# Fitting a minibinder to an archaeal ribonuclease HI

A tyrosine on one of the target's helices marks this binding site, with a stretch of strand on one side and a loop bearing an aspartate on the other. The target is an archaeal protein of the ribonuclease HI family, and the minibinder has 69 residues.

Target sequence: MLKISTDGASRGNPGAAACSYIIKDENGTLIESYVEFLGETTNNVAEYTAIIRALTKAHLYSDPYLTIYSDSQLAIRQITGLYKIHKPHLQNLYTEVKKLSAQYQHVSWEHVPRTNPDIALCDRLCNEELDRHRI

Starting binder: SAYVTGRERFESFFANAKSDPAERAILERYRRLLNALRGESEEVIDRLFIGLYKELRRAREERRAREQQ

A model of the two together, with the target as the first chain:
């Protein structure tokens, strides 16, 4: 099983944005970390993009079981079907998340506080990437 | 996009003690492969690490199946 923490950050909403993920094995050993500058977008788009990037890359490891952690209550509730999605651009991202998730035997979705150490690391990676691009 | 070095990932796996002889053999082989690939691209190192993960997972599944018999 892979344990994946994701984060999206923006400076403004919309504003300069980045996404990040951290993949760990079942024992908590680091497998991969990733950060990407997204240009100008919203925080919600950045949060979804982090999840999409993680689902895409994790497939290469051929593990049928994932747990995905996010501090975005909105994204987690939308993905798990507790919230309706009204905005068309978010509906498109949701559809991609579901398509990618279907490649696994099971994906667990967990909302965690922003004080979670792996979420905090994702946030740090995002902020460092944004700092590199503010010029 | 930014790419994080793959070599640090290997060190965490190599540093962890393994009680299973099959997993230790896999880790020792990948240590030698990583050393032989000095100077290779980050993409090559990433693919090597993905291979390591897959082999370790397969060894764990085989051990688990054997223990159920």

All structures and binding outcomes here come from computation, and none is measured. Each candidate carries mutations in the binder and is compared with the parent, the best design up to that point.

## 1. D46E and R57T

On the binder's third helix, D46 forms a salt bridge with the target's K57 near the like-charged E32, while binder R57 rests against the target's D63. Do D46E and R57T weaken predicted binding?

Yes, they do. E46 keeps both the salt bridge and the unfavorable neighbor, T57 makes no lasting contact, and binder F49 leaves the target's I31 and Y61. The lost packing may explain the decline, but neither mutation can be singled out.

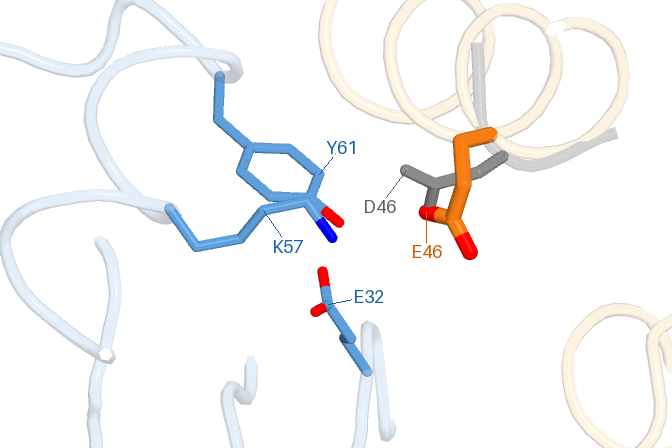
D46E beside target E32, K57 and Y61, with the old side chain gray, the new one orange and target residues blue. Only one of the repeated predictions is pictured each time, with dashes for its possible hydrogen bonds; only those that persist from model to model count as bonds in the text.

## 2. Y53Q

Binder Y53, also on the third helix, lies against the target's L2, I31 and Y61 and hydrogen-bonds to D63. Is Y53Q predicted to enhance affinity, reduce it or be neutral?

It sharply reduces predicted affinity, and the candidate has no reliable placement on the target. Glutamine can hydrogen-bond, but probably cannot replace a broad ring on this hydrophobic patch.

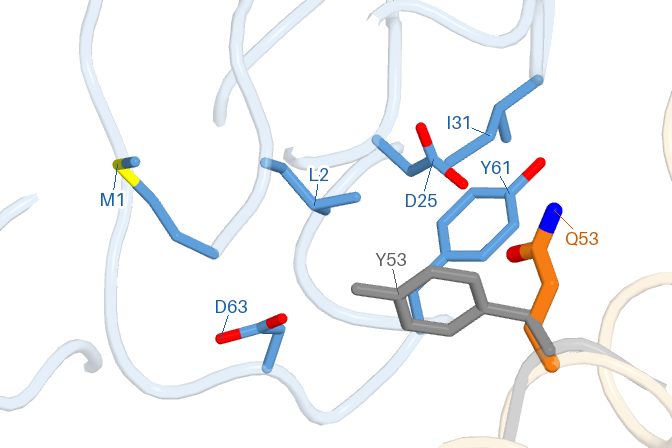
Y53Q overlaid on the parent's pose, with target L2, I31, Y61 and D63.

## 3. N16S

N16, on the binder's first helix, hydrogen-bonds to the target's T29. Does N16S reduce the modelled affinity?

No, it leaves it about as is, and the parent stays. The shorter serine loses the bond, while binder Y3 settles against the target's S33. The bond seems dispensable or easily offset.

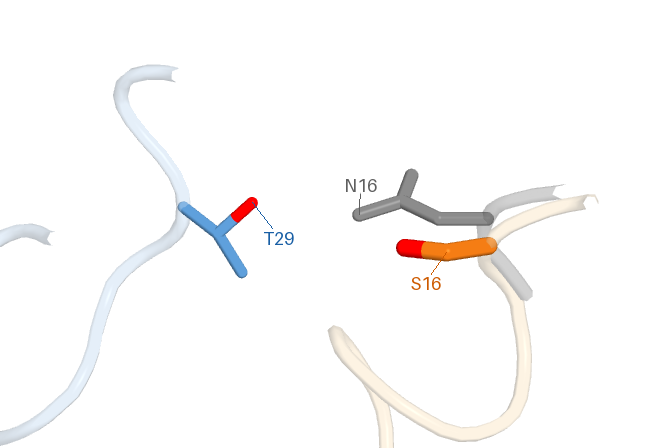
N16S next to target T29.

## 4. Y53K

Binder Y53 spans the target's L2, I31 and Y61 and reaches D63 through a hydrogen bond. Would the binder be expected to bind better or worse after Y53K?

Far worse, with no dependable bound structure. Lysine could in principle pair with the aspartate, but its flexible, charged side chain is probably a poor substitute for the ring.

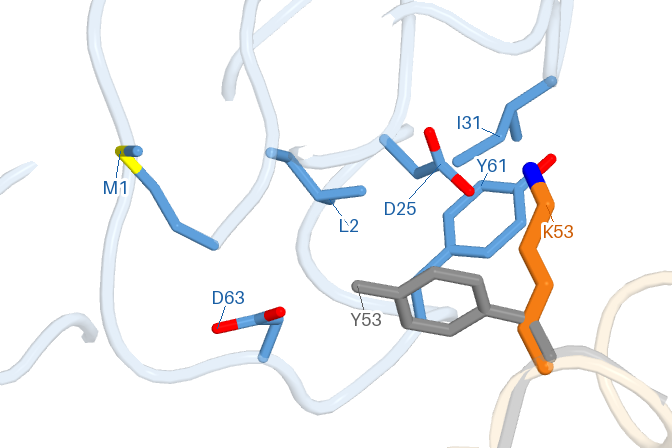
Y53K superimposed on the parent's pose, among target L2, I31, Y61 and D63.

## 5. S1K

S1, at the binder's N-terminus, only grazes the target's Y34, V35 and E36. Does S1K weaken predicted binding?

No, it looks unaffected. The lysine finds no steady partner despite the nearby glutamate, perhaps because the chain end is mobile.

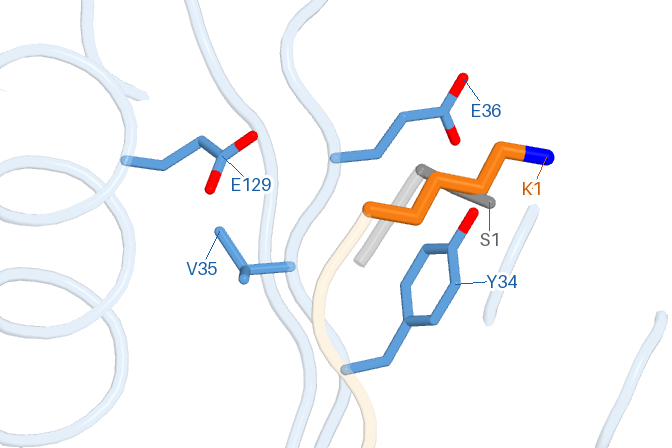
S1K near target Y34, V35, E36 and E129.

## 6. F49N and R57I

On the binder's third helix, F49 leans on the target's I31 and Y61, and R57 on its D63. How would you categorise the predicted effect of F49N with R57I on affinity?

It is roughly neutral. N49 loses touch with the target, I57 only brushes Y61 and D63, and binder R9 drops its hydrogen bond to Y61. Meanwhile binder A2 gains packing against the target's L125 and a backbone hydrogen bond to E128, which may compensate. Neither original side chain appears indispensable.

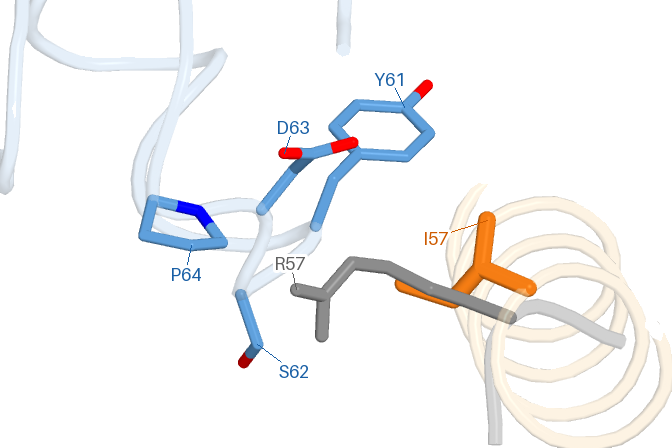
R57I with target Y61, S62, D63 and P64.

## 7. R60H

R60, farther along the binder's third helix, makes only glancing contact with the target's D25 and N27. Does R60H reduce the computed affinity?

Yes, greatly, and the model cannot place the binder with confidence. Such faint contacts do not explain the loss. One possibility is that a long, positive side chain suits this acidic loop better than a short, mostly neutral histidine.

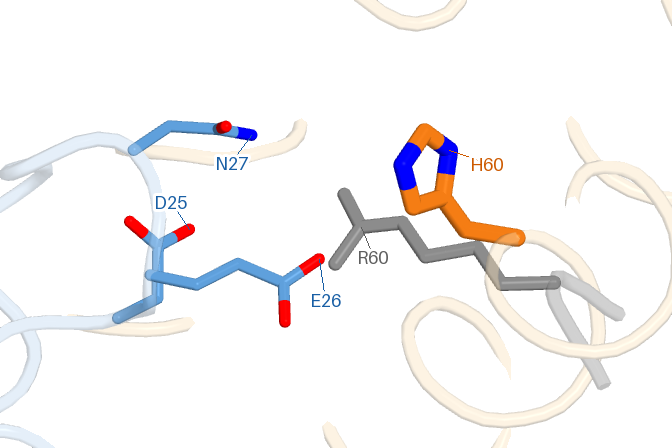
R60H laid onto the parent's pose, near target D25, E26 and N27.

## 8. S1L and A2V

Binder S1 skims the target's Y34, V35 and E36, and A2 makes a backbone-to-backbone hydrogen bond with V35. Is binding predicted to be better or worse after S1L and A2V?

Neither, it should be similar. L1 rests on the target's Y34, while V2 keeps only a light touch on V35. New packing may balance the lost bond.

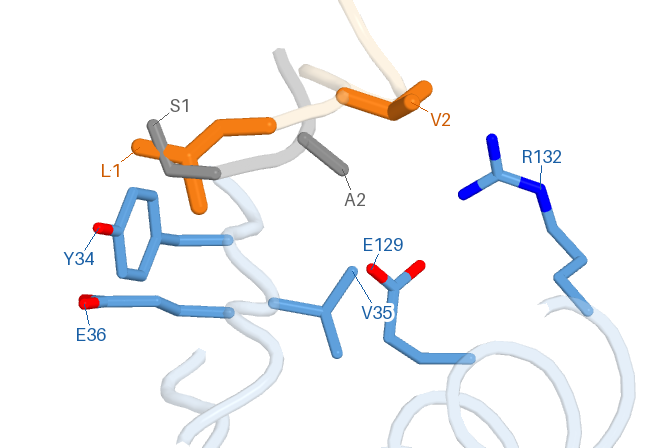
S1L and A2V beside target Y34, V35, E36, E129 and R132.

## 9. F13P

F13, on the binder's first helix, covers the target's T29 and I31. Does F13P weaken modelled binding?

Yes, severely. P13 still meets T29 but misses I31. Binder F49 also leaves I31, and R9 loses its bond to the target's Y61. New contacts from binder A2, Y53 and R60 to the target's Y34, D25 and N27, respectively, do not make up the difference. Proline probably both disturbs the helix and leaves hydrophobic surface uncovered.

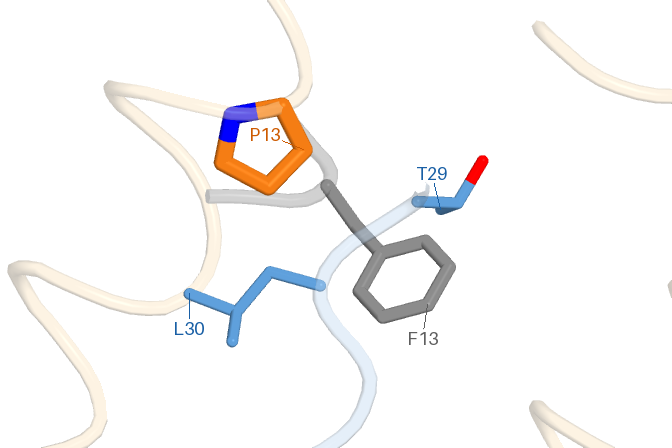
F13P with target T29 and L30, the old binder laid onto the new pose.

## 10. R9N and R60H

R9, on the binder's first helix, hydrogen-bonds to the target's Y61 and to the backbone of I31, while binder R60 sits loosely by the target's D25 and N27. Are R9N and R60H together predicted to be affinity-enhancing, affinity-reducing or neutral?

They are strongly affinity-reducing in the model, which yields no trustworthy complex. Asparagine may be too short for the arginine's bonds, but R60H does similar damage alone, so the effect of R9N remains unknown.

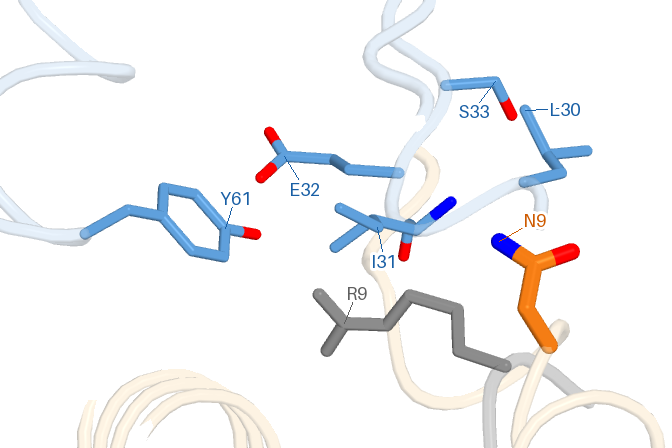
R9N near target L30, I31, E32, S33 and Y61.

## 11. F49E and Y53N

Binder F49 and Y53 both press on the target's I31 and Y61, and Y53 also contacts L2 and D63. Do F49E and Y53N reduce predicted affinity?

Yes, drastically, and the binder's position becomes uncertain. Polar side chains replace both rings over a hydrophobic surface. The earlier candidates make Y53N the likelier cause, though this pair does not separate the effects.

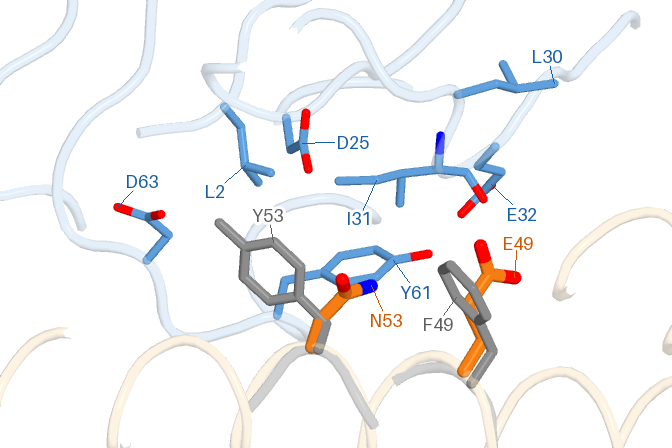
Y53N and F49E overlaid on the parent's pose, with target L2, I31, E32, Y61 and D63.

## 12. N16S and I45L

Binder N16 hydrogen-bonds to the target's T29, whereas I45, on the third helix, has no regular contact with the target. Would the binder be expected to bind better or worse after N16S and I45L?

Better, and this candidate becomes the parent, carrying both mutations forward. Neither new side chain holds a steady contact, but binder V4 gains a backbone hydrogen bond to the target's S33, and R9 gains a salt bridge with E32. Since N16S alone is neutral, I45L or the combination seems responsible, perhaps by adjusting how the binder's helices sit together.

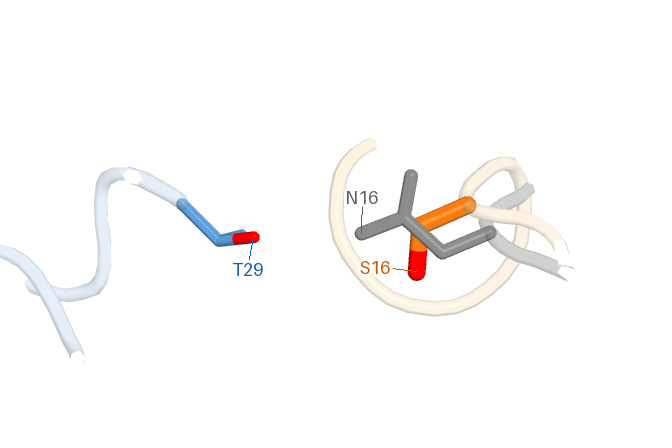
N16S next to target T29.

## 13. I50F

I50, on the binder's third helix, nestles against the target's L60 and Y61. Does I50F weaken predicted binding?

Yes, by a wide margin, and no convincing bound arrangement emerges. Phenylalanine is also hydrophobic, so the likely problem is its size and shape against the target helix.

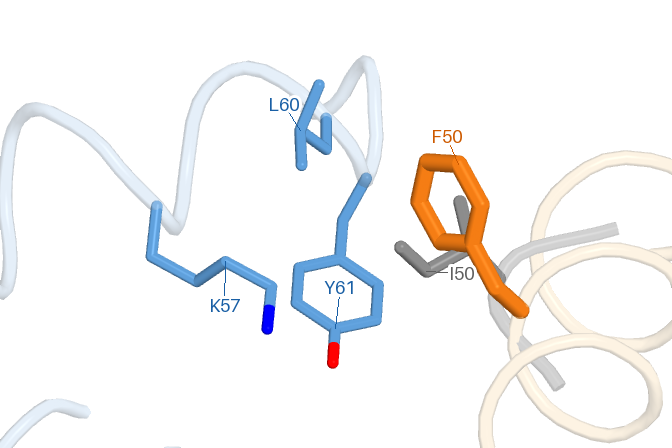
I50F beside target K57, L60 and Y61.

## 14. F13Q and Y53D

Binder F13 lies on the target's T29 and I31, while Y53 contacts L2, I31, Y61 and D63. In which category does the predicted effect of F13Q with Y53D belong?

It is heavily affinity-reducing, and the model settles on no credible complex. The pair strips aromatic cover from the target's I31 and may bring a negative charge close to D63. Either mutation could account for the loss.

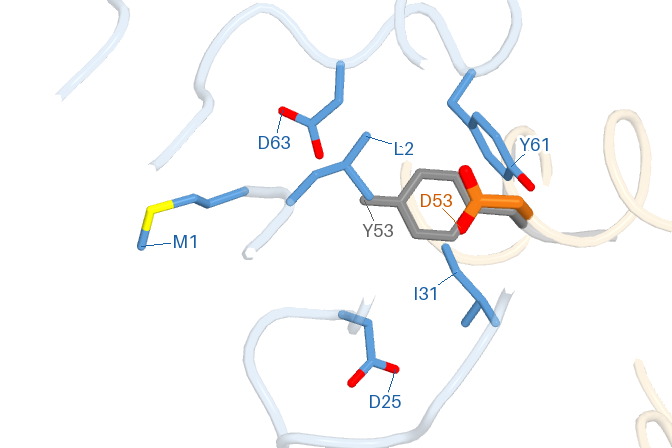
Y53D superimposed on the parent's pose, among target L2, I31, Y61 and D63.

## 15. R57W

In the current parent, binder R57 hydrogen-bonds to the backbone of the target's S62 and lies against D63. Does R57W reduce the modelled affinity?

No, it stays about level, and the parent keeps its arginine. W57 rests on the target's P64, and binder Y53 gains packing against D63. The ring's contact with proline plausibly replaces what the arginine supplies.

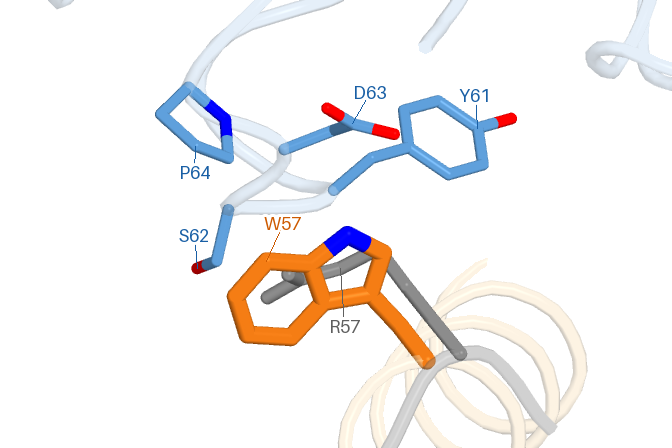
R57W with target Y61, S62, D63 and P64.

## 16. I50R and R64K

Binder I50 sits against the target's L60 and Y61, and R64, later in the same helix, forms a salt bridge with the target's E26. Is binding predicted to be better or worse after I50R and R64K?

Much worse. R50 still touches L60 and Y61 and pairs with the target's E32, but it approaches the target's positive K57. K64 loses the bridge to E26. Binder V4 gives up its bond to the target's S33, and R9 its links to E32 and Y61. A poor fit at position 50 would agree with I50F, although R64K may contribute.

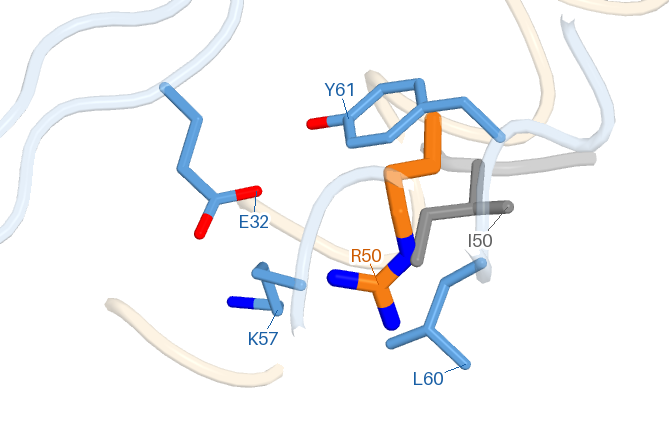
I50R among target E32, K57, L60 and Y61.

## 17. E42R

E42, on the binder's third helix, has no persistent contact with the target. Does E42R weaken predicted binding?

No, it strengthens it, and the mutation is kept. R42 forms a salt bridge with the target's E32 and hydrogen-bonds to the backbone of S33, though it comes near the target's K57. Binder S1 gains a hydrogen bond to the target's E128, and A2 settles against R124 and L125. Binder R9 loses its bridge to E32 and its bond to Y61, and F49 leaves I31. The charge reversal probably helps by giving E32 a partner where binder D46 already presents a like charge.

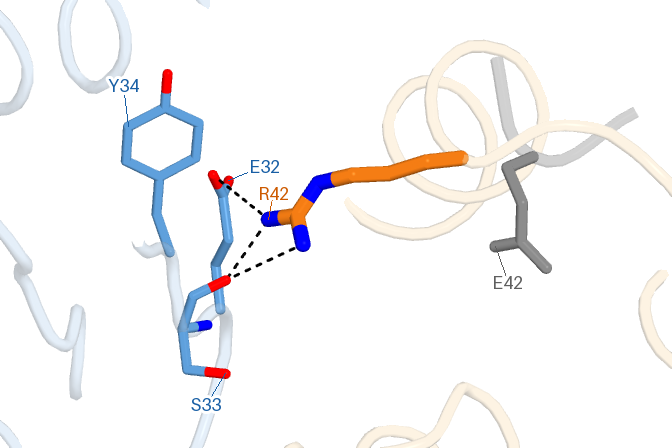
E42R beside target E32, S33 and Y34.

## What this target wants

The best design overall is candidate 17, which carries N16S, E42R and I45L. It is predicted to bind far better than the start, with a confidently modelled interface.

Final binder: SAYVTGRERFESFFASAKSDPAERAILERYRRLLNALRGESREVLDRLFIGLYKELRRAREERRAREQQ

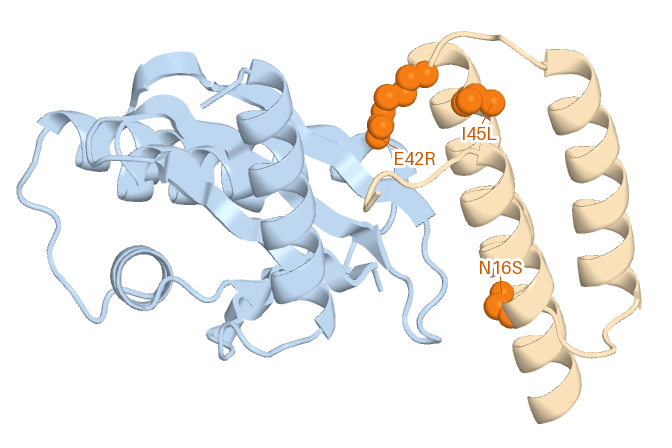
The final complex, with the target pale blue, the binder pale orange and side chains that differ from the start as orange spheres.

The predictions favor a hydrophobic center over the target's L2, I31, L60 and Y61. At binder position 53 they favor tyrosine, whose ring covers the patch while its hydroxyl can reach the target's D63. Position 50 suits a compact, branched isoleucine against the target helix, and position 13 suits phenylalanine over the target's T29 and I31.

Around that center, they favor long, positive side chains facing the target's acids. In the final model, binder R42 pairs with the target's E32, R60 with D25 and R57 with D63, while binder D46 answers the target's K57. Binder R9 bonds to the backbone of the target's I31, though its importance is never tested alone. Leucine at binder position 45, introduced together with S16, seems to help indirectly. Binder positions 1, 2, 16, 49 and 57 each accept some substitution.

The predictions argue against replacing the ring at binder position 53 with a polar or charged side chain, against bulkier residues at 50, against proline at 13 and against histidine at 60.